# Nanobody substitutions against an LprI family protein

The target is a lysozyme inhibitor LprI family protein from Pseudomonadota, possibly a single domain of it. The site spans helical surfaces bearing several aspartates and an adjoining, more hydrophobic loop.

Target sequence: MKSLVIAAVLTLATPLSYAASFDCQKASSSVEKAICSNPTLGKLDEALAENYRYMMASNIGDGARKDLRQTQRAWVAKRNKCADGACIEAAYRSRVDDVCDYPVISGIHPNCTSSDEIK

Starting nanobody: QVQLQESGGGLVQPGGSLRLSCAASGRIPGAVSMSWFRQAPGKEREFVAVALWRRDRTFYADSVQGRFTVSRDDAKNTVYLQMNSLKPEDTAVYYCAILLLDPDGPRLYYWGQGTQVTVSS

Computed backbone of the complex, before any changes:
């Protein structure tokens, strides 16, 4: 009896854009799919998530944490209304740059990523 | 280096008003926020107000919301704190601080020397 040889499909490993704020395998909206398919947008999402985490871990005070959380929710809603990738990119670059502008009450201010570092 | 100088403090009766000024000497080309803090005797320094310049947004501690207003005069490199309806618990040394984005380095904080505000009971 000759064994059936299943031909292995060589799948080209296309680099998937990683998004740090959501799972790209579960992306359902056109905006989320655009982020996941564009490496630059994925890097911007990662930078924003990291900058946000740095600020939330810093001593910025409860009022500033509340404002940062509320404005991030509003920003996500605004980003999700973008019609194209250029709108999404502009939204990310602005937020990456300004999310770290809160004062710290004590300690050293986090060294946040600038959007200019992302090509 | 940036140096900050607060002014406008003094003695005021409850219900009164004061306007504090914070003047920056030197260039502040990378300023991204300017804030007010205060410290009462025997207490830790606490946040009062901030102007977030790139988002054109002001943000206040709950204890001063509706009574204090931050404004700025970019031509004079000066930020103001208008304090209305002052209470004895507002008695403190008031400090301004500036957060700069250094193009070659990290964000830097500079602090003023402080100005005394006393609200007599």
């Amino acid at each position: 009896m000759k064994s059936l040889v299943i031909a292995a499909v060589l799948t080209l490993a296309t680099p998937l854009s990683y998004a740090a704020s959501f799972d790209c395998q579960k992306a359902s909206s056109s905006v989320e799919k655009a982020i996941c398919s564009n490496p630059t947008l994925g890097k911007l999402d990662e930078a924003l998530a990291e900058n946000y985490r740095y600020m939330m871990a810093s001593n910025i005070g409860d009022g500033a944490r509340k404002d940062l959380r509320q404005t991030q929710r509003a920003w996500v809603a605004k980003r999700n209304k973008c019609a194209d990738g250029a709108c999404i990119e502009a939204a990310y670059r602005s937020r990456v740059d300004d999310v770290c502008d809160y004062p710290v009450i004590s300690g050293i201010h986090p060294n946040c990523t600038s959007s200019d570092e992302i090509k | 280096q940036v140096q900050l100088q607060e002014s406008g403090g003094g003695l005021v009766q409850p219900g009164g008003s004061l306007r504090l000024s914070c003047a920056a000497s030197g260039r502040i080309p990378g300023a991204v926020s300017m804030s007010w803090f205060r410290q009462a005797p025997g207490k830790e320094r606490e946040f009062v107000a901030v102007a977030l310049w790139r988002r054109d947004r002001t943000f206040y501690a709950d204890s001063v919301q509706g009574r204090f207003t931050v404004s700025r005069d970019d031509a004079k490199n000066t930020v103001y704190l208008q304090m209305n309806s002052l209470k004895p618990e507002d008695t403190a040394v008031y400090y301004c601080a500036i957060l700069l984005l250094d193009p070659d380095g990290p964000r830097l904080y500079y602090w003023g020397q402080g100005t005394q505000v006393t609200v007599s009971s």

All structures and outcomes here are computed, not measured, and real binding may differ. Residues are numbered sequentially along each chain, not by an antibody scheme.

At the start, the binder's CDR2 faces target D67, D97 and D98, and all three CDRs converge on target D101. Binder framework residues F37 and F47 lie against the target loop running from P103 to I105. Each round is compared with the parent sequence, the best design up to that point.

## Around target D98 and D101

Round 1 tests L52->G, and predicted binding is greatly reduced. In the parent, this CDR2 leucine rests against target D101 and Y102, while the glycine variant cannot be placed reliably on the target. Removing the side chain probably leaves a gap and loosens the loop.

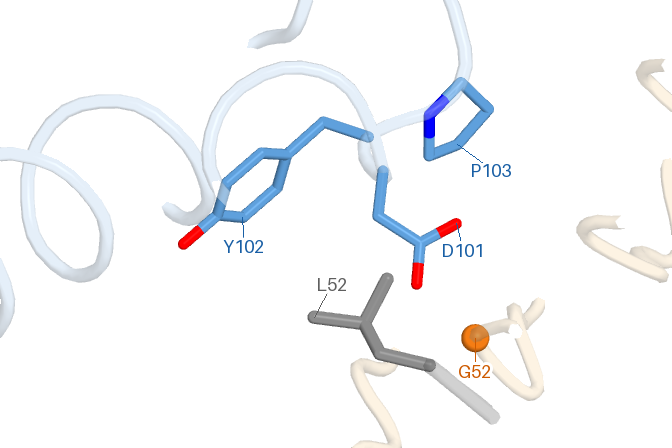
L52->G beside target D101, Y102 and P103, with the old side chain in gray, the new residue in orange and target residues in blue. The close-ups each come from a single predicted structure, whose polar contacts are dashed; the discussion ignores those that don't recur across predictions.

Round 2, R107->E in CDR3, comes out behind in the prediction. The arginine forms a salt bridge with target D101 and touches C100 and H109. The variant has no dependable pose, but a likely cause is repulsion between the new carboxylate and an already acidic patch.

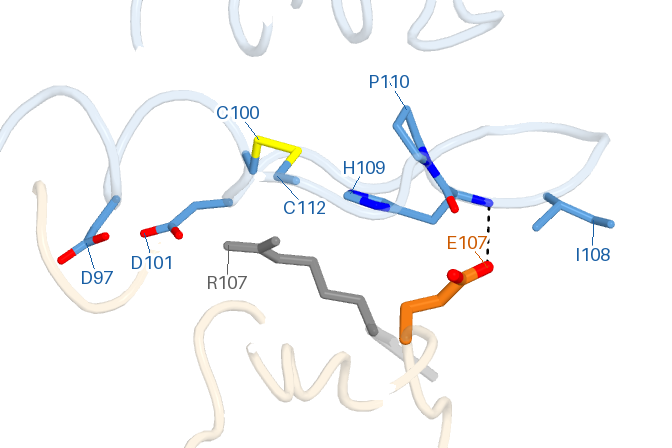
R107->E near target D97, C100, D101 and H109.

In round 3, R55->T gives a predicted gain. This CDR2 arginine lies against target D98 without forming a salt bridge, and threonine keeps that contact. The contacts do not explain the gain, though a short side chain may cost less to hold still. T55 joins the parent sequence.

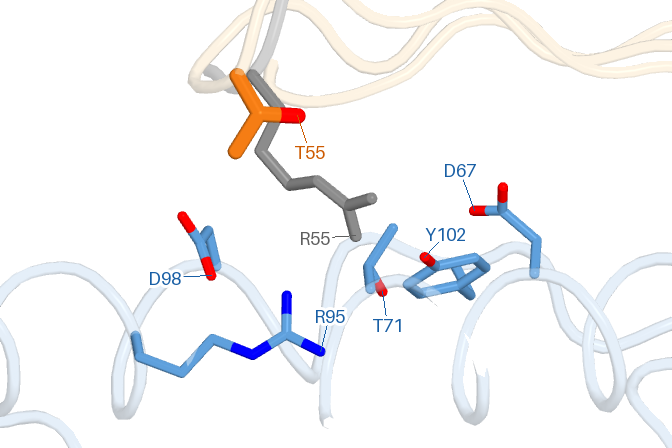
R55->T with target R95, D98 and Y102.

Round 4 brings V32->M and a large predicted loss. The CDR1 valine sits against target D101, and with methionine the binding pose becomes uncertain. The longer side chain may not fit where the binder's loops crowd together.

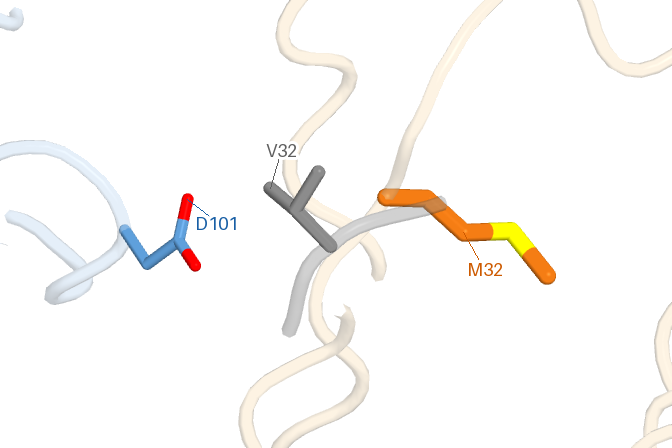
V32->M next to target D101.

Round 5 combines L52->G/L99->P and is far inferior by the score. Binder L52 normally covers target D101 and Y102, and L99 in CDR3 meets target D101 and H109. No trustworthy complex emerges for the variant. Proline could distort CDR3, but L52->G is already very costly alone, so the proline's share is unknown.

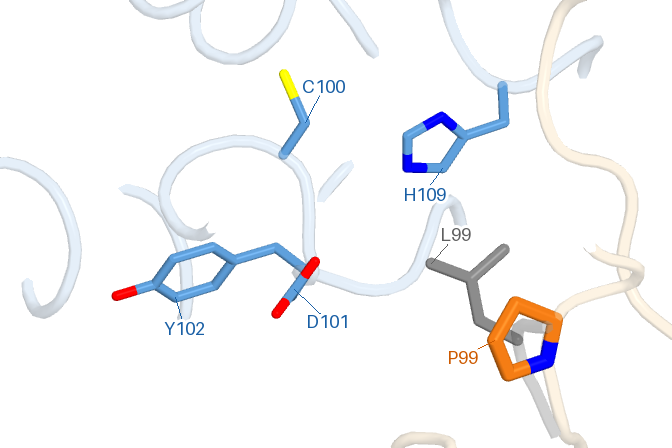
L99->P laid onto the earlier design's pose, near target C100, D101, Y102 and H109.

## Target D101 and the adjoining loop

Round 6 makes S33->A/S35->Y in CDR1, and predicted binding falls sharply. Binder S33 hydrogen bonds to the backbone of target D101, and S35 touches target P103. The variant's placement is unreliable. Alanine lacks the hydroxyl and tyrosine may be too bulky beside the proline, so either or both could be responsible.

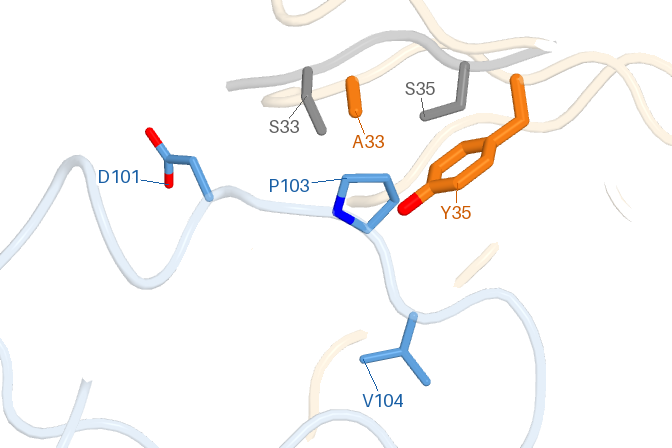
S33->A/S35->Y with target D101, P103 and V104.

With Y109->F in round 7, predicted binding is essentially unchanged. The CDR3 ring stays on target P103 but loses its contact with target V104, including a backbone hydrogen bond. This suggests that the ring matters more than the hydroxyl. The parent sequence keeps Y109.

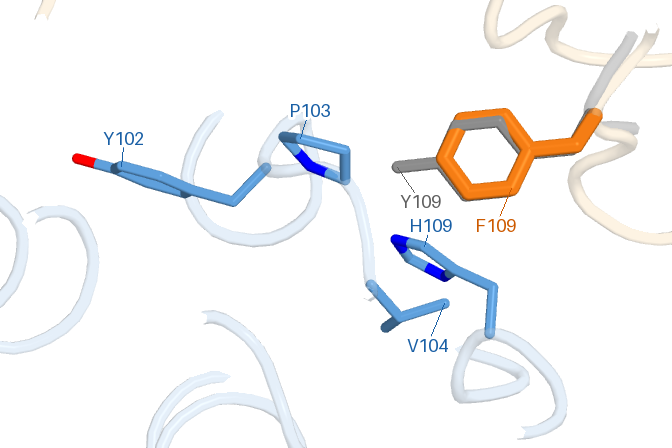
Y109->F near target P103, V104 and H109.

## The acidic patch from target D97 to D101

Round 8, R54->K, comes out far behind in the prediction. This CDR2 arginine pairs with target D101 while hydrogen bonding to the backbone of target D97. Lysine preserves the charge, yet yields no convincing pose. Its shorter reach and compact amine probably cannot span both partners as a guanidinium group does.

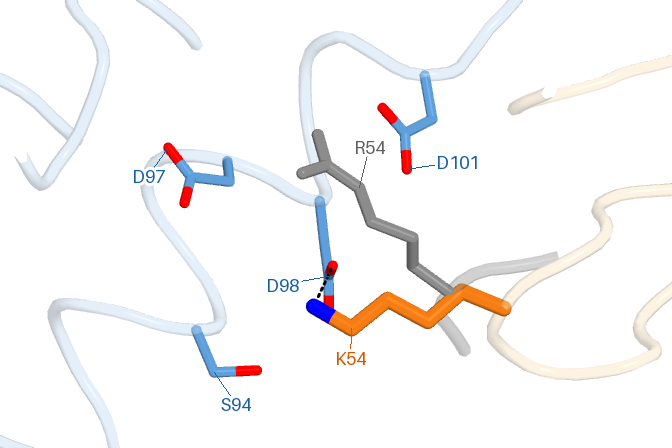
R54->K with target S94, D97, D98 and D101.

Round 9 tries L52->A, a large predicted loss. The leucine's packing against target D101 and Y102 gives way to an uncertain complex. Alanine is less flexible than glycine and also fares badly, which points to lost side-chain packing as the shared cause.

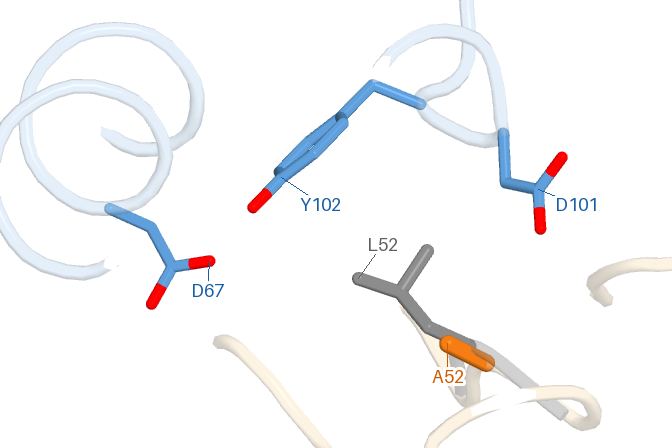
L52->A laid onto the earlier design's pose, beside target D67, D101 and Y102.

Round 10 introduces L101->R in CDR3, and predicted binding is improved. The leucine has no consistent contact with the target. Arginine forms salt bridges with target D98 and D101, lies along D97 and hydrogen bonds to its backbone. An idle position now offers positive charge to the acidic patch, which plausibly explains the gain.

Elsewhere, binder Y109 picks up target G107. Binder F37 loses target P103, binder L52 loses target D101, and binder R54 gives up its hydrogen bond to target D97. R101 is carried forward with T55.

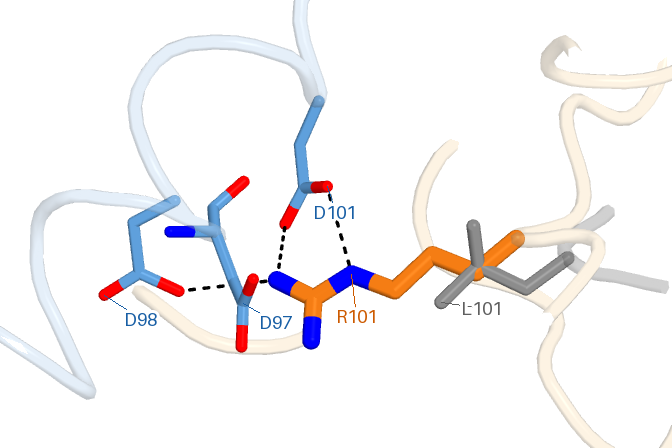
L101->R with target D97, D98 and D101.

In round 11, R57->Y/R107->G greatly reduces predicted binding. Binder R57 in CDR2 pairs with target D67 and touches T71. Binder R107 bridges to target D101, hydrogen bonds to the backbone at D97 and C100, and rests on C100 and H109. The variant cannot be positioned with confidence. Stripping both charges from a face that meets aspartates may be the cause, but their separate costs are unresolved.

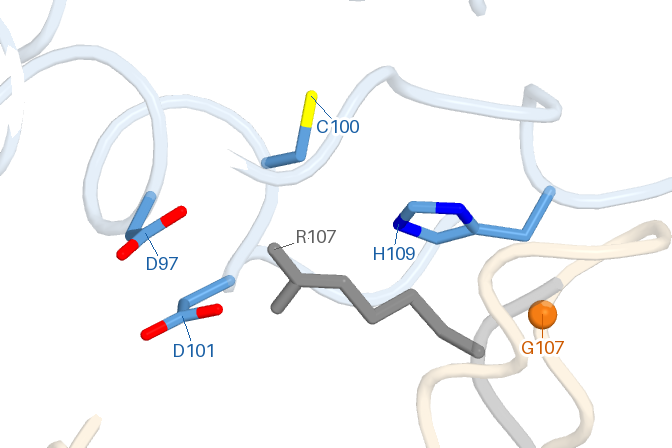
R107->G near target D97, C100, D101 and H109.

Round 12, R54->Q, is inferior by the score. In the current parent, R54 forms a salt bridge with target D98, whereas glutamine only grazes target D98 and D101. Since lysine also loses, the position seems to need arginine's shape as well as its charge. The two substitutions have different parents, so the smaller loss here does not rank glutamine above lysine.

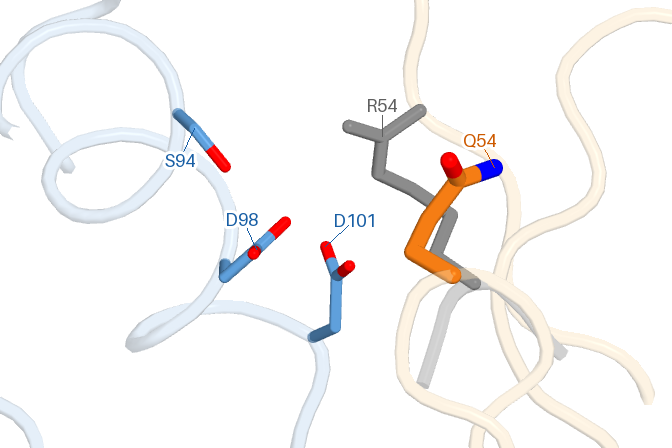
R54->Q beside target S94, D98 and D101.

## CDR3 and the target's C-terminal stretch

Round 13 makes R107->Y, which comes out ahead in the prediction. Tyrosine gives up the arginine's salt bridge to target D101 and its backbone hydrogen bonds, stays against target C100 and H109, and adds C112. Binder R101 gains a hydrogen bond to the backbone of target C112, but loses its bridge to target D101 and its packing on D97. Binder R54 trades its bridge to target D98 for contact with D97, and binder L52 regains target D101.

Position 107 therefore need not be positive in this parent. An aromatic ring may suit the histidine and cysteine surface, especially with binder R101 now supplying charge nearby. The earlier glutamate offers no ring and adds an unfavorable charge. Y107 enters the parent sequence.

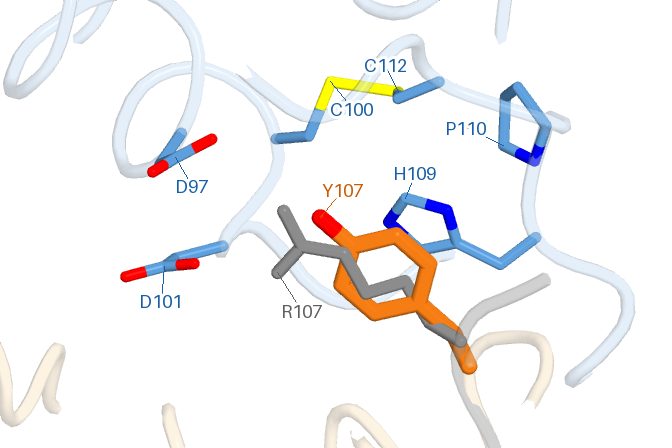
R107->Y with target C100, D101, H109 and C112.

Round 14, D104->N, leaves predicted binding about the same. The binder's CDR3 aspartate has no stable partner on the target, and asparagine merely brushes target D116. The position appears peripheral, and the parent keeps its aspartate.

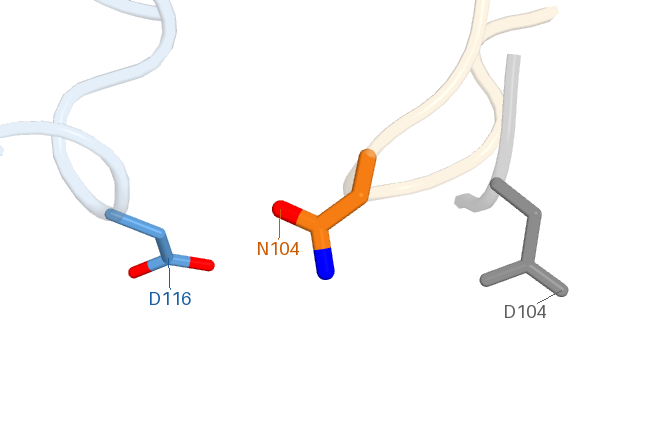
D104->N near target D116.

## The helix at target D67

In round 15, R57->K produces a large predicted loss. Lysine keeps the salt bridge and packing with target D67 but no longer reaches T71. Binder S33 loses its hydrogen bond to target D101, and framework R45 loses its packing and backbone hydrogen bond with target I105, although binder R54 regains a bridge to target D98. Arginine may help set the angle of the whole nanobody, so that a conservative local change disturbs distant contacts.

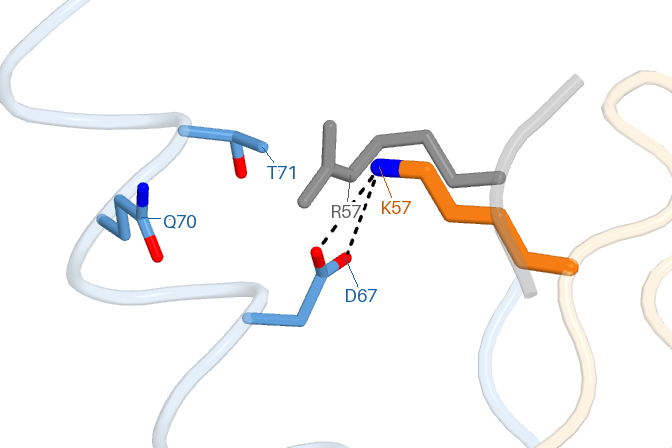
R57->K with target D67, Q70 and T71.

## Within CDR3

Round 16 pairs L100->A/P106->T and is superior by the score. Neither binder position makes lasting contact with the target, before or after. Binder Y109 gains target H109, while binder R101 loses its hydrogen bond to target C112 and binder Y107 leaves target C100. These shifts do not explain the gain. A change in the shape or flexibility of CDR3 is possible, and neither substitution can be credited alone. Both are carried forward.

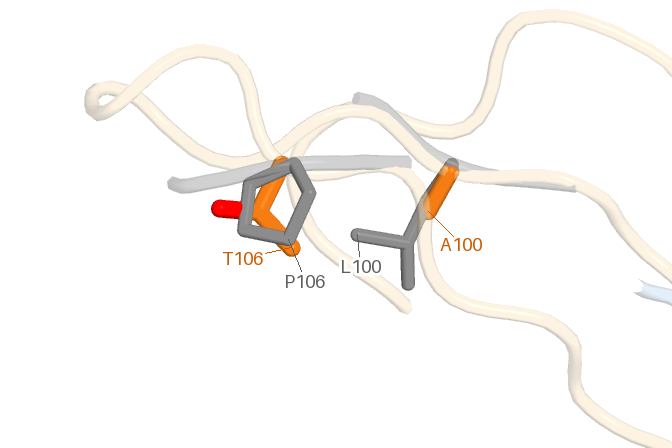
L100->A/P106->T, with no target residue close enough to be drawn.

## CDR2 between target D67 and Y102

Round 17 applies R57->K to the updated parent, and it comes out far behind in the prediction. As before, the bridge to target D67 survives while contact with target T71 disappears. Binder S33 again loses its hydrogen bond to target D101, binder R45 leaves target I105, and binder F47 leaves target I60. Binder D62 also comes close to target D62, a potentially repulsive pairing.

New contacts of binder R101 with target D97 and binder Y107 with target C100 evidently do not compensate. The recurring pattern supports a role for R57 in orienting the binder.

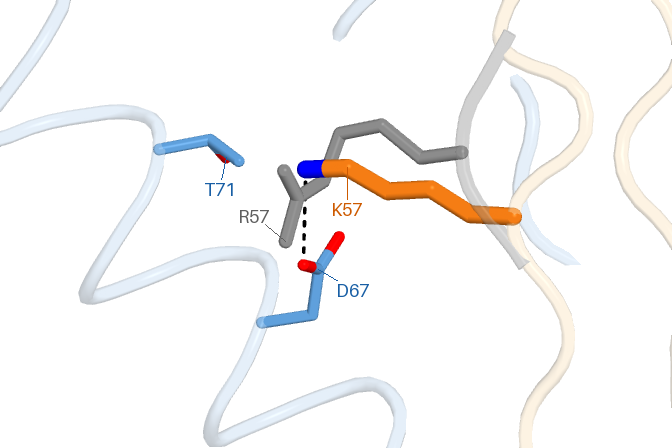
R57->K beside target D67 and T71.

Round 18 tests L52->R, and predicted binding is strongly reduced. Where leucine lies against target D101 and Y102, arginine packs and hydrogen bonds with Y102 and engages D98 through a salt bridge and a backbone hydrogen bond. It also brings its charge close to target R95.

Binder T55, R101 and Y109 lose contact with target D98, S114 and H109, respectively, while binder F47, L99 and Y107 gain target G61, Y102 and C100. Repulsion and rearrangement probably outweigh the new polar bonds. Together with glycine and alanine, this result suggests a space suited to a medium-sized hydrophobic side chain.

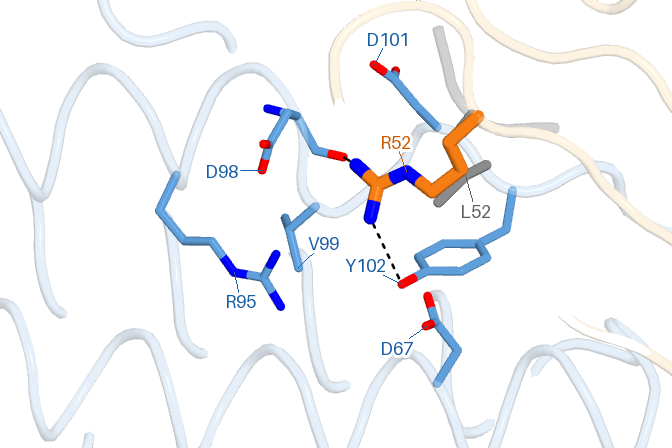
L52->R with target R95, D98, D101 and Y102.

## The whole interface

The best design is the one from round 16, carrying R55->T/L100->A/L101->R/P106->T/R107->Y. Its predicted binding is greatly improved over the start, and its interface is modelled with confidence.

Final sequence: QVQLQESGGGLVQPGGSLRLSCAASGRIPGAVSMSWFRQAPGKEREFVAVALWRTDRTFYADSVQGRFTVSRDDAKNTVYLQMNSLKPEDTAVYYCAILARDPDGTYLYYWGQGTQVTVSS

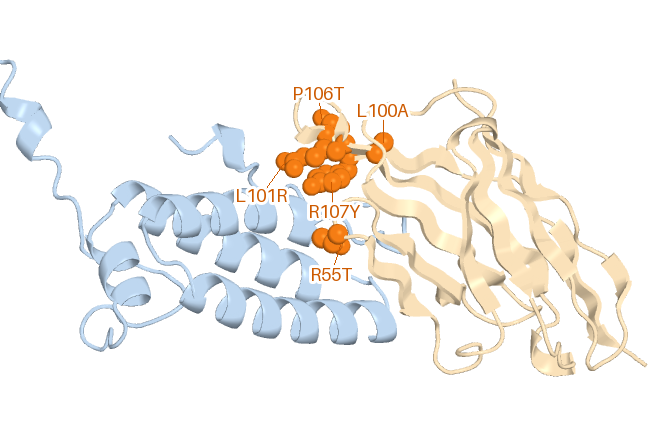
The final complex, with the target in pale blue, the binder in pale orange and side chains that differ from the start as orange spheres.

The predictions favor a binder that meets this target's aspartates with well-placed arginines. Binder R54 pairs with target D101, R57 with target D67, and R101 with target D97. Around them, the preference is for close packing: leucine at binder 52 against target D101 and Y102, compact valine at 32, and threonine at 55. The serines at binder 33 and 35 are best retained, though they are tested only together.

Along the target loop, the predictions favor aromatic rings, with tyrosine at binder 107 against target H109 and tyrosine or phenylalanine at 109 against target P103. Binder F37, R45, F47, V50 and W111 also line this loop, and F59 covers the helix at target D67, but none of these is varied. Within CDR3, A100 and T106 are favored as a pair.

The changes to avoid in the binder, by these predictions, are lysine at 54 or 57, glutamine at 54, glutamate at 107, methionine at 32, and a tiny residue or arginine at 52. Positive charge is expected to help only where the side chain reaches an aspartate without approaching target R95 or disturbing the surrounding packing.